# Nanobody variants against a Bacillota CoA binding domain protein

The target was a CoA binding domain protein from Bacillota, possibly one domain of the full protein.

Target sequence: MFANDILKNNQTFAVIGVSPDPEKYSYRIFKRLLENGYQTYGISPRYENIDGIPIYPDLSSVPAKIEVAVFVVNPKIGATYVTQCQEAGVQYLWMQPGTYDDALIDTLSQSQIPYVLDCILQRCPEK

Starting nanobody (VHH): QVQLQESGGGLVQAGGSLRLSCAASGNFNYKAASGWYRQAPGKEREFVAAILSGDILIYADSVKGRFTISRDNAKNTVYLQMNSLKPEDTAVYYCASDGWRYWGQGTQVTVSS

Computed backbone of the complex, before any changes:
Amino acid sequence: MFANDILKNNQTFAVIGVSPDPEKYSYRIFKRLLENGYQTYGISPRYENIDGIPIYPDLSSVPAKIEVAVFVVNPKIGATYVTQCQEAGVQYLWMQPGTYDDALIDTLSQSQIPYVLDCILQRCPEK
Amino acid sequence: QVQLQESGGGLVQAGGSLRLSCAASGNFNYKAASGWYRQAPGKEREFVAAILSGDILIYADSVKGRFTISRDNAKNTVYLQMNSLKPEDTAVYYCASDGWRYWGQGTQVTVSS
């Protein structure tokens, strides 16, 4: 399972841990996916919108079927979202650098959801 | 439909404590995220605290160590324990639930110096 194949074959992405701070990776990832034409939904309990775009506190509140969930939170917080991803029928998990430890990797392996450890910013060009 | 009702607000001196409650009625999904936002006059509504699935707690930096979110699933109620209150905590506090689909009417908290 290749990161590029995930980006080629899927349209609808959730970014878990979005921030309105332009210097944060989660903001840059969110904007990068939007700029590359993906239907991109931001997930955070901390914000109601970013740049006028609605933000959702969890996956169950998103008004679309999410195909790929991109994790941009620490492993402890990320672990709580794995169950939400299973319940929402997410097809792939995308783990950004710094978002996983050995315990979370074990959890991901048991979830039966395919996952990749990679960086959106390295795979999606700037526009 | 879910109806949320906040209670427990009021006037308190700095350094004091209040406990806010948010009672839910209707088809309440206590497994979905619940939380608290607040809005001071002339400011945008801001995040205070959330309780996620698995009882994972998230706090705004400005309230960490002073506020505690909890819930009682038997009573369909979410709480915000607010200790060491400061004048800058003065705001209308809103309960939100079911992934922020439902919001309460708000309860006023006023902290005098």

The target site comprised loop residues P45 to E48, P57 and D58, and helical residues including S60, S61, I77, T80, Y81, Q84 and E87. Numbering is sequential along each chain. All structures and outcomes were predicted by a model rather than measured, and real binding may differ.

The starting nanobody met this site with its three binding loops (CDR1 to CDR3) and framework residues Y37, R45, F47 and W103. It served as the first template, the best design so far, from which each mutant was made and against which it was judged.

1. The first mutant combined I56L in CDR2 with G99Y in CDR3. I56 had rested against target T80, while G99 had grazed target P57, D58 and S61. The mutant ranked worse. No reliable pose emerged; tyrosine may have crowded the site, though neither change was tested alone.

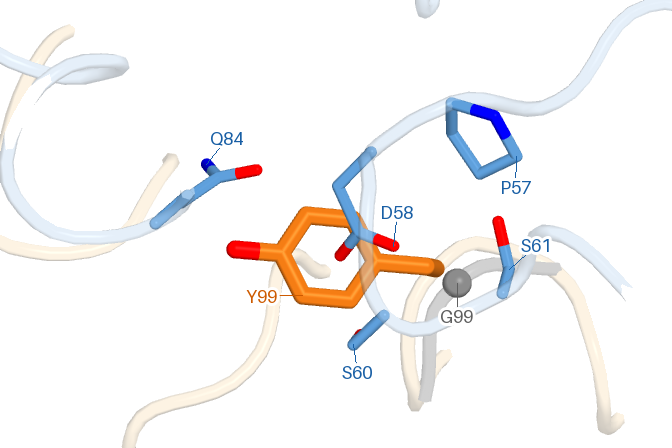
G99Y overlaid on the earlier pose near target P57, D58 and S61, with the old residue gray, the new one orange and target residues blue. In every panel, a dashed line is a polar contact in that particular model; the text follows the consensus of the predictions, so the two can differ.

2. I56Y placed an aromatic ring where isoleucine had met target T80. Predicted affinity was lower. The binder could not be placed with confidence, suggesting that this helical surface accommodated a branched aliphatic side chain more readily than a long ring.

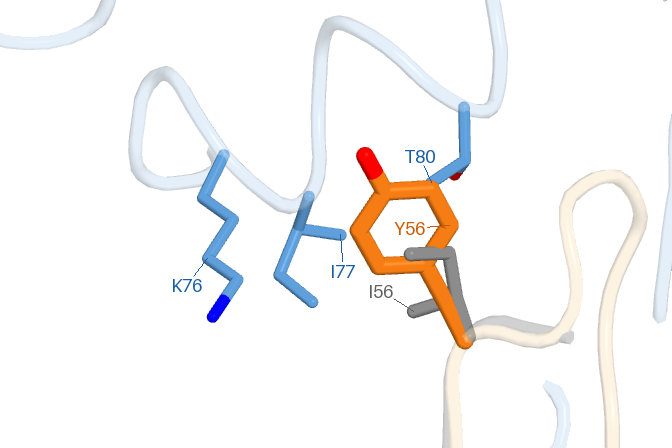
I56Y beside target K76, I77 and T80.

3. I58H and Y59W altered adjacent CDR2 residues. I58 had contacted target I77, and the backbone of Y59 had hydrogen-bonded to target R46. The pair underperformed in silico and left the pose uncertain. Either the polar histidine or the larger tryptophan could have been responsible.

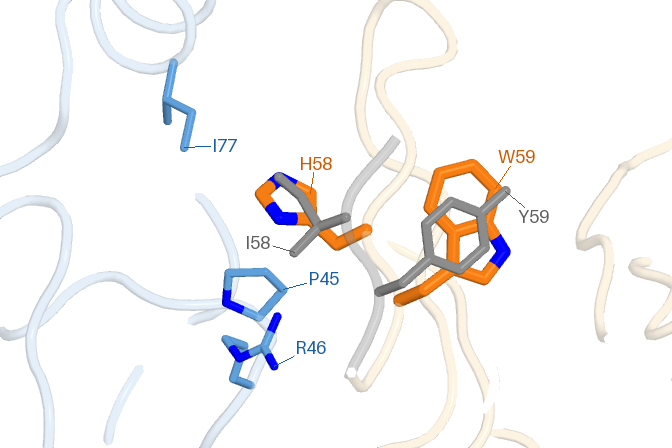
I58H and Y59W with target P45, R46 and I77.

4. S53D added a negative charge where CDR2 had brushed target T80, and G99L added bulk near target P57, D58 and S61. The modelled interface deteriorated. No dependable pose remained, perhaps because binder position 99 needed the small size or flexibility of glycine, although the aspartate may have contributed.

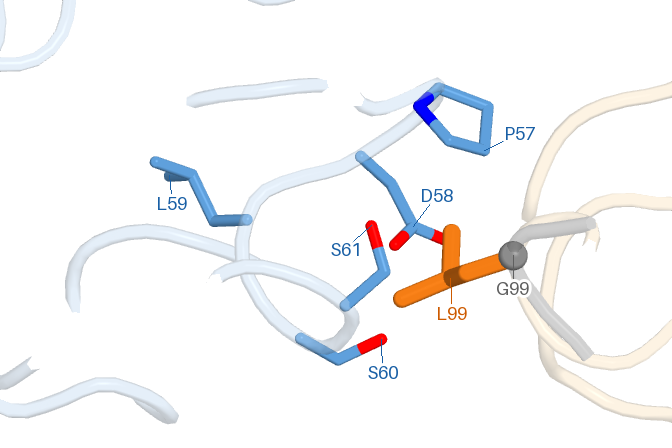
G99L overlaid on the earlier pose beside target P57 to S61.

5. S53K put a positive charge at the same light contact with target T80, while Y59W enlarged the residue whose backbone bonded to target R46. This mutant ranked worse. Its placement was unresolved, so the contacts offered no explanation.

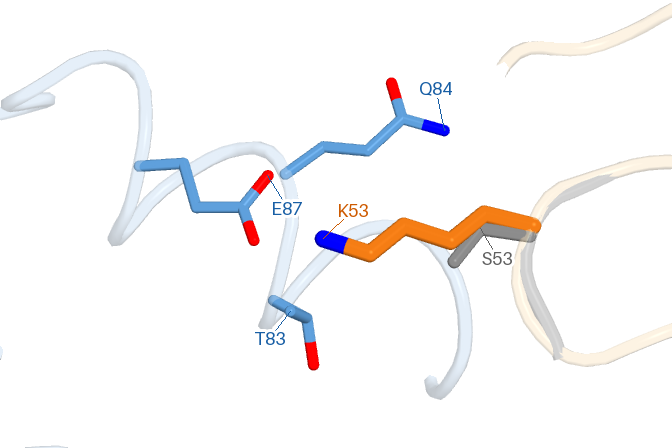
S53K overlaid on the earlier pose near target T83, Q84 and E87.

6. G99N and W100Y modified CDR3. G99 had made only glancing contacts, whereas W100 had lain against target P45 and P57 and hydrogen-bonded to the P45 backbone. Predicted affinity fell, and no convincing complex formed. Proline rings pack well against aromatic faces, and tyrosine may have covered them less fully, but the loss of glycine was another possible cause.

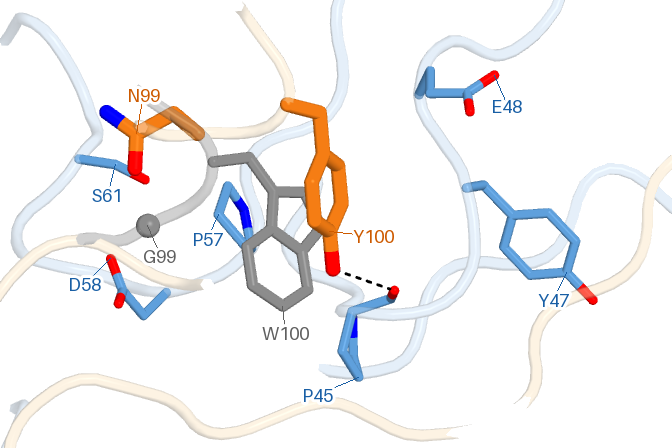
W100Y and G99N with target P45, E48, P57 and D58.

7. L52I and I58V were conservative CDR2 changes. L52 had skimmed target T80 and Y81, and I58 had contacted target I77. The mutant outperformed the template in silico and replaced it. I52 now met target P45 and D58, V58 met P45, and binder S53 reached target Q84, although W100 lost its packing against P45. The reshaped aliphatic side chains probably seated CDR2 closer to the target loops; their contributions were not separated.

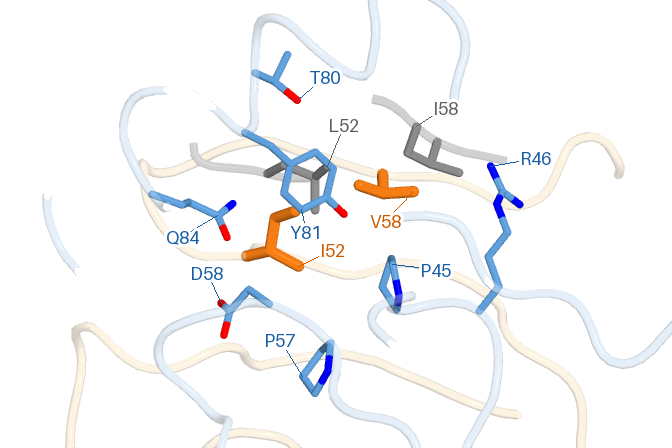
L52I and I58V with target P45, D58, T80 and Y81.

8. A32S added a hydroxyl to a CDR1 residue with no consistent target contact. Predicted affinity was higher, and the change was carried forward. S32 formed no steady contact either, but binder I52 gained packing against target P57. The benefit was presumably indirect, perhaps through loop conformation.

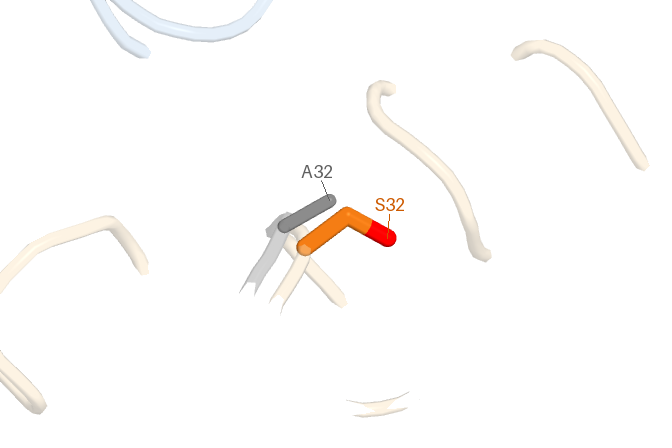
A32S, with no target residue close enough to be drawn.

9. A33W replaced the CDR1 methyl group lying against target P57 with an indole ring. The mutant ranked far worse. It had no trustworthy pose, suggesting that this template did not readily accommodate the ring as a lone change.

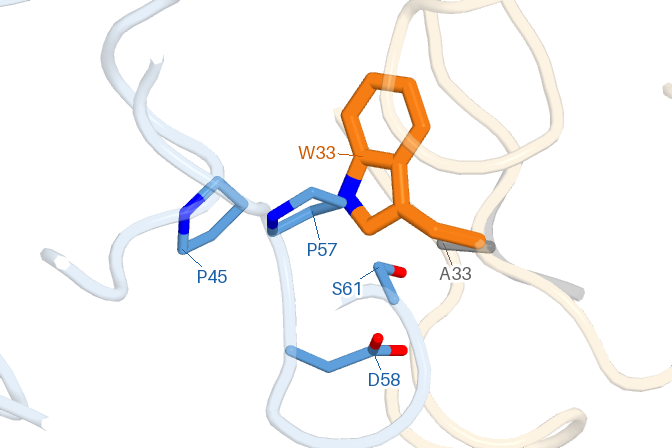
A33W overlaid on the earlier pose near target P45, P57, D58 and S61.

10. A33W, at the contact with target P57, was paired with D98G, which removed a CDR3 carboxylate lacking a steady target partner. Predicted affinity was much lower. The complex was poorly defined, so any flexibility gained in CDR3 apparently did not help seat the tryptophan.

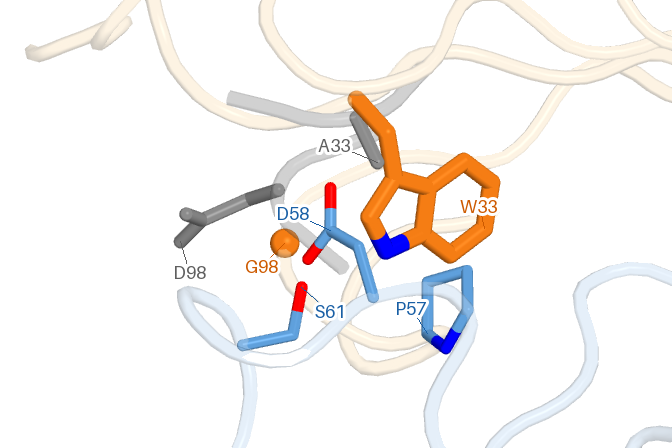
A33W and D98G overlaid on the earlier pose near target P57, D58 and S61.

11. K31G accompanied A33W in CDR1. K31 had no stable target contact, while A33 had touched target P57. The modelled interface deteriorated sharply. Again no reliable pose appeared, and a nearby glycine seemed insufficient to make room for the ring.

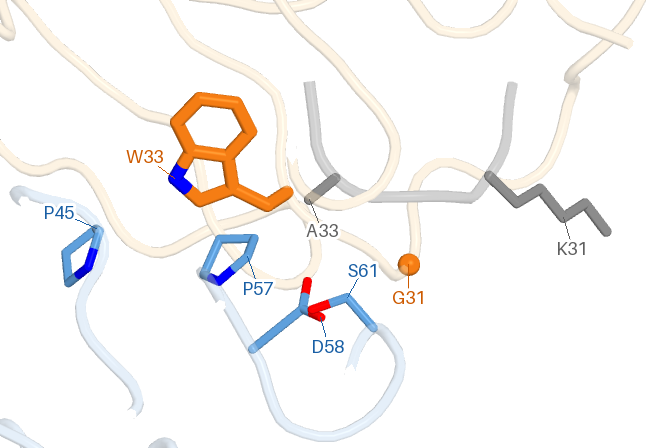
A33W and K31G with target P45, P57, D58 and S61.

12. Y59D exchanged a tyrosine, by now only lightly touching target R46, for a small acidic residue. The mutant underperformed in silico. D59 hydrogen-bonded to R46 through its own backbone but formed no salt bridge. That added contact did not explain the decline.

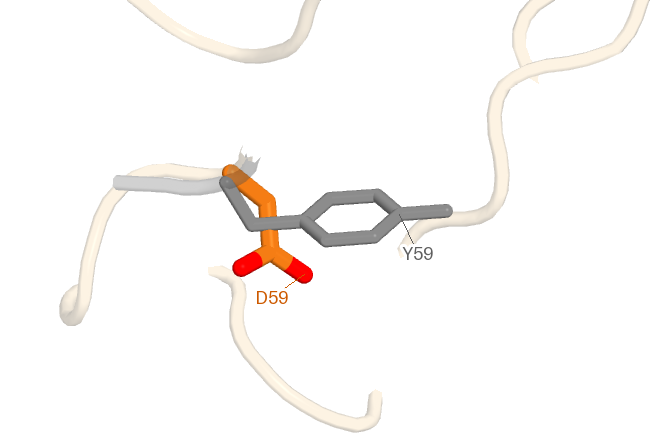
Y59D, with no target residue within drawing distance.

13. I52F enlarged a side chain resting on target P57 and D58, and G99P stiffened the backbone near target P57 and S61. Predicted affinity dropped steeply, with no confident placement. Crowding by phenylalanine and distortion of CDR3 by proline were both plausible.

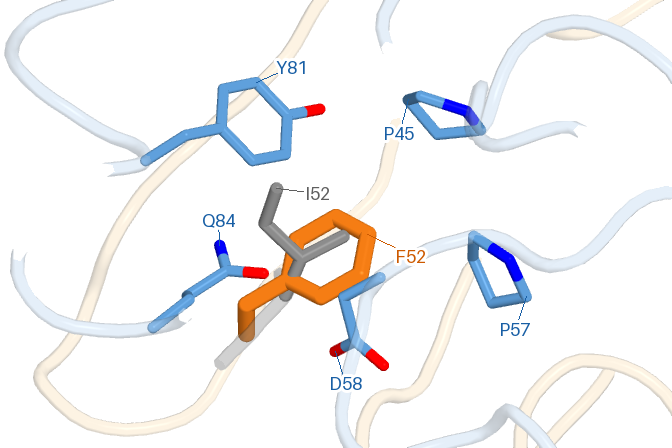
I52F overlaid on the earlier pose among target P45, P57, D58 and Y81.

14. A33W and Y59D were combined, replacing the alanine against target P57 and the tyrosine grazing target R46. The mutant ranked better and became the template, although each change alone had ranked worse on the same background. The pose shifted. W33 lay against target P45, P57 and Y81, with hydrogen bonds to Y81 and the P57 backbone, and another from its own backbone to D58. The backbone of D59 bonded to target R46.

Binder K31 gained a salt bridge with target E87 and a backbone hydrogen bond to Q84. Binder I52 moved from target P57 and D58 to T80, and binder Y37 lost a hydrogen bond to the backbone of target Y47. Replacing Y59 may have permitted an orientation in which the indole fitted among the target's rings.

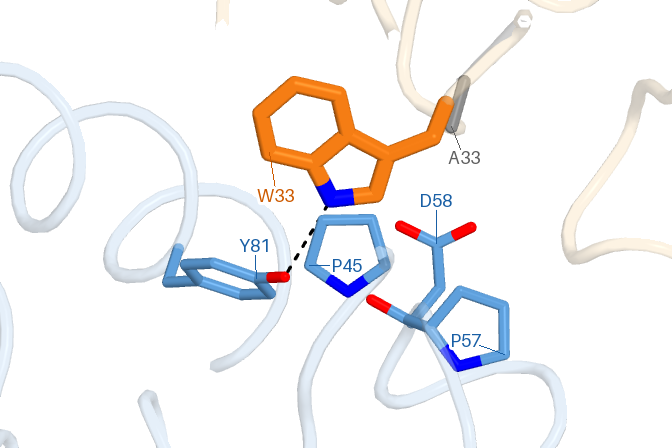
A33W with target P45, P57, D58 and Y81, the old binder overlaid on the new pose.

15. K31G and D98G removed two charged side chains. K31 had paired with target E87 and bonded through its backbone to Q84; D98 had no regular target contact. The mutant underperformed by a wide margin in silico and lacked a dependable pose. Loss of the salt bridge was a likely contributor, though two new glycines could also have loosened the loops.

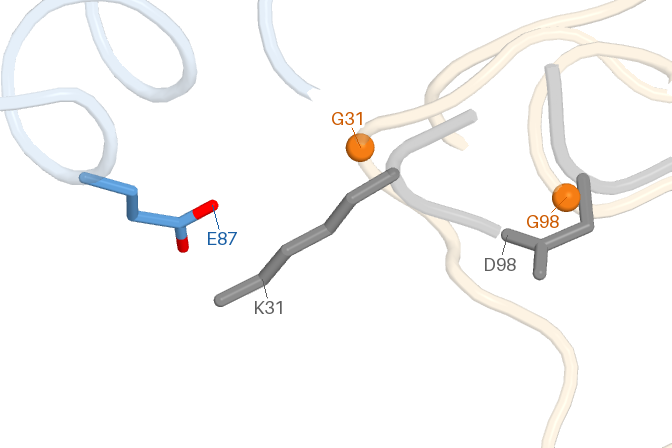
K31G and D98G with target E87.

16. I56F and W100F introduced two phenylalanines. I56 had lain against target I77 and T80, and W100 against target P45 and P57. The modelled interface deteriorated greatly, leaving the orientation uncertain. Phenylalanine may have been too bulky at position 56, too small at position 100, or both, consistent with the earlier tyrosine mutants.

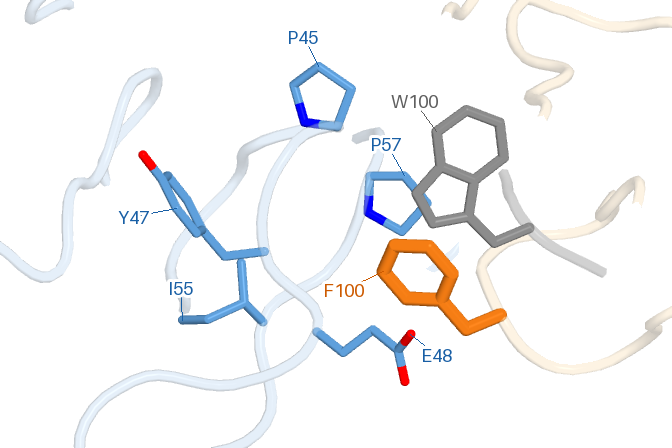
W100F near target P45, Y47, E48 and P57.

17. S32H enlarged a residue that had brushed target D58 and S60, while W100V removed the ring covering target P45 and P57. Predicted affinity was far lower, and no clear pose was found. Valine probably could not span both prolines, although the histidine may also have interfered.

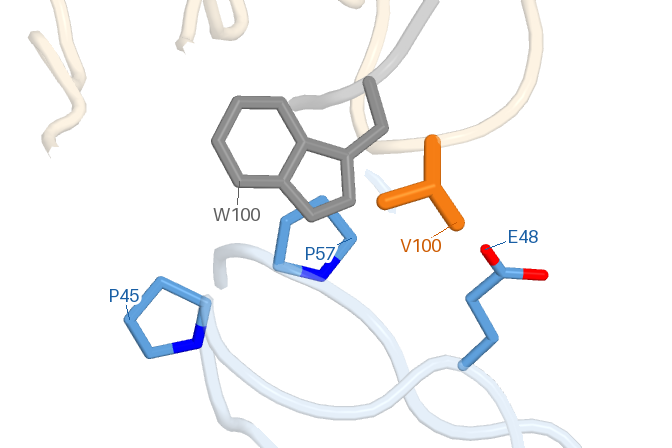
W100V near target P45, E48 and P57.

18. S32G removed the serine side chain near target D58 and S60, and I52L restored leucine where isoleucine had contacted target T80. The mutant ranked worse. L52 still met T80, G32 grazed D58, and binder W103 gained contact with target E48. However, the backbones of binder K31 and G99 lost their hydrogen bonds to target Q84 and D58, respectively, suggesting that one or both changes disturbed loop positioning.

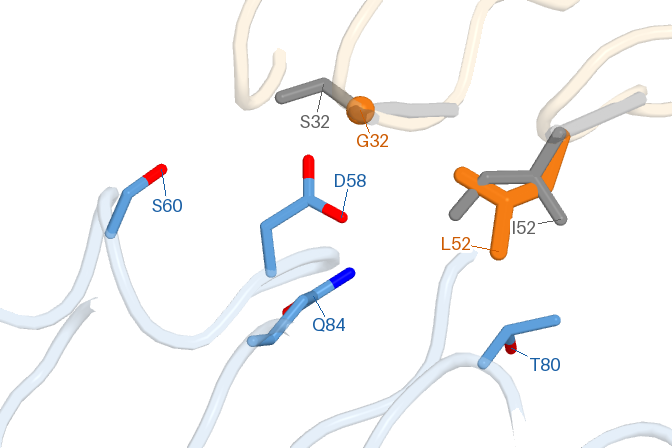
I52L and S32G with target D58, S60, T80 and Q84.

The best design overall was mutant 14, carrying A32S, A33W, L52I, I58V and Y59D. It ranked far better than the starting nanobody, and its interface was predicted with moderate confidence.

Final sequence: QVQLQESGGGLVQAGGSLRLSCAASGNFNYKSWSGWYRQAPGKEREFVAAIISGDILVDADSVKGRFTISRDNAKNTVYLQMNSLKPEDTAVYYCASDGWRYWGQGTQVTVSS

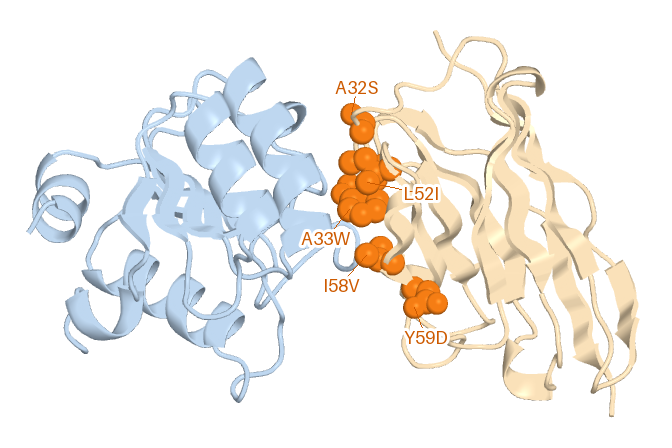
The whole final complex, with the target pale blue, the binder pale orange and side chains that differ from the start as orange spheres.

For this target, the predictions favored broad aromatic faces against P45 and P57, supplied by binder W33 and W100, with W33 also reaching target Y81. W33 was favored only together with D59. Positive binder residues matched the acidic edges of the site, K31 with target E87 and R45 with target E48. Branched aliphatic I52 and I56 suited the helix around target T80, while S32 and V58 were retained without firm final contacts. Framework Y37 and F47 covered the target loop from P45 to E48, although they, like R45, were never varied.

The predictions disfavored mutants that placed aromatic rings at binder positions 52 or 56, shrank W100, removed K31, or replaced G99, whose backbone bonded to target D58. Most of that evidence came from paired changes, so the individual penalties remained uncertain.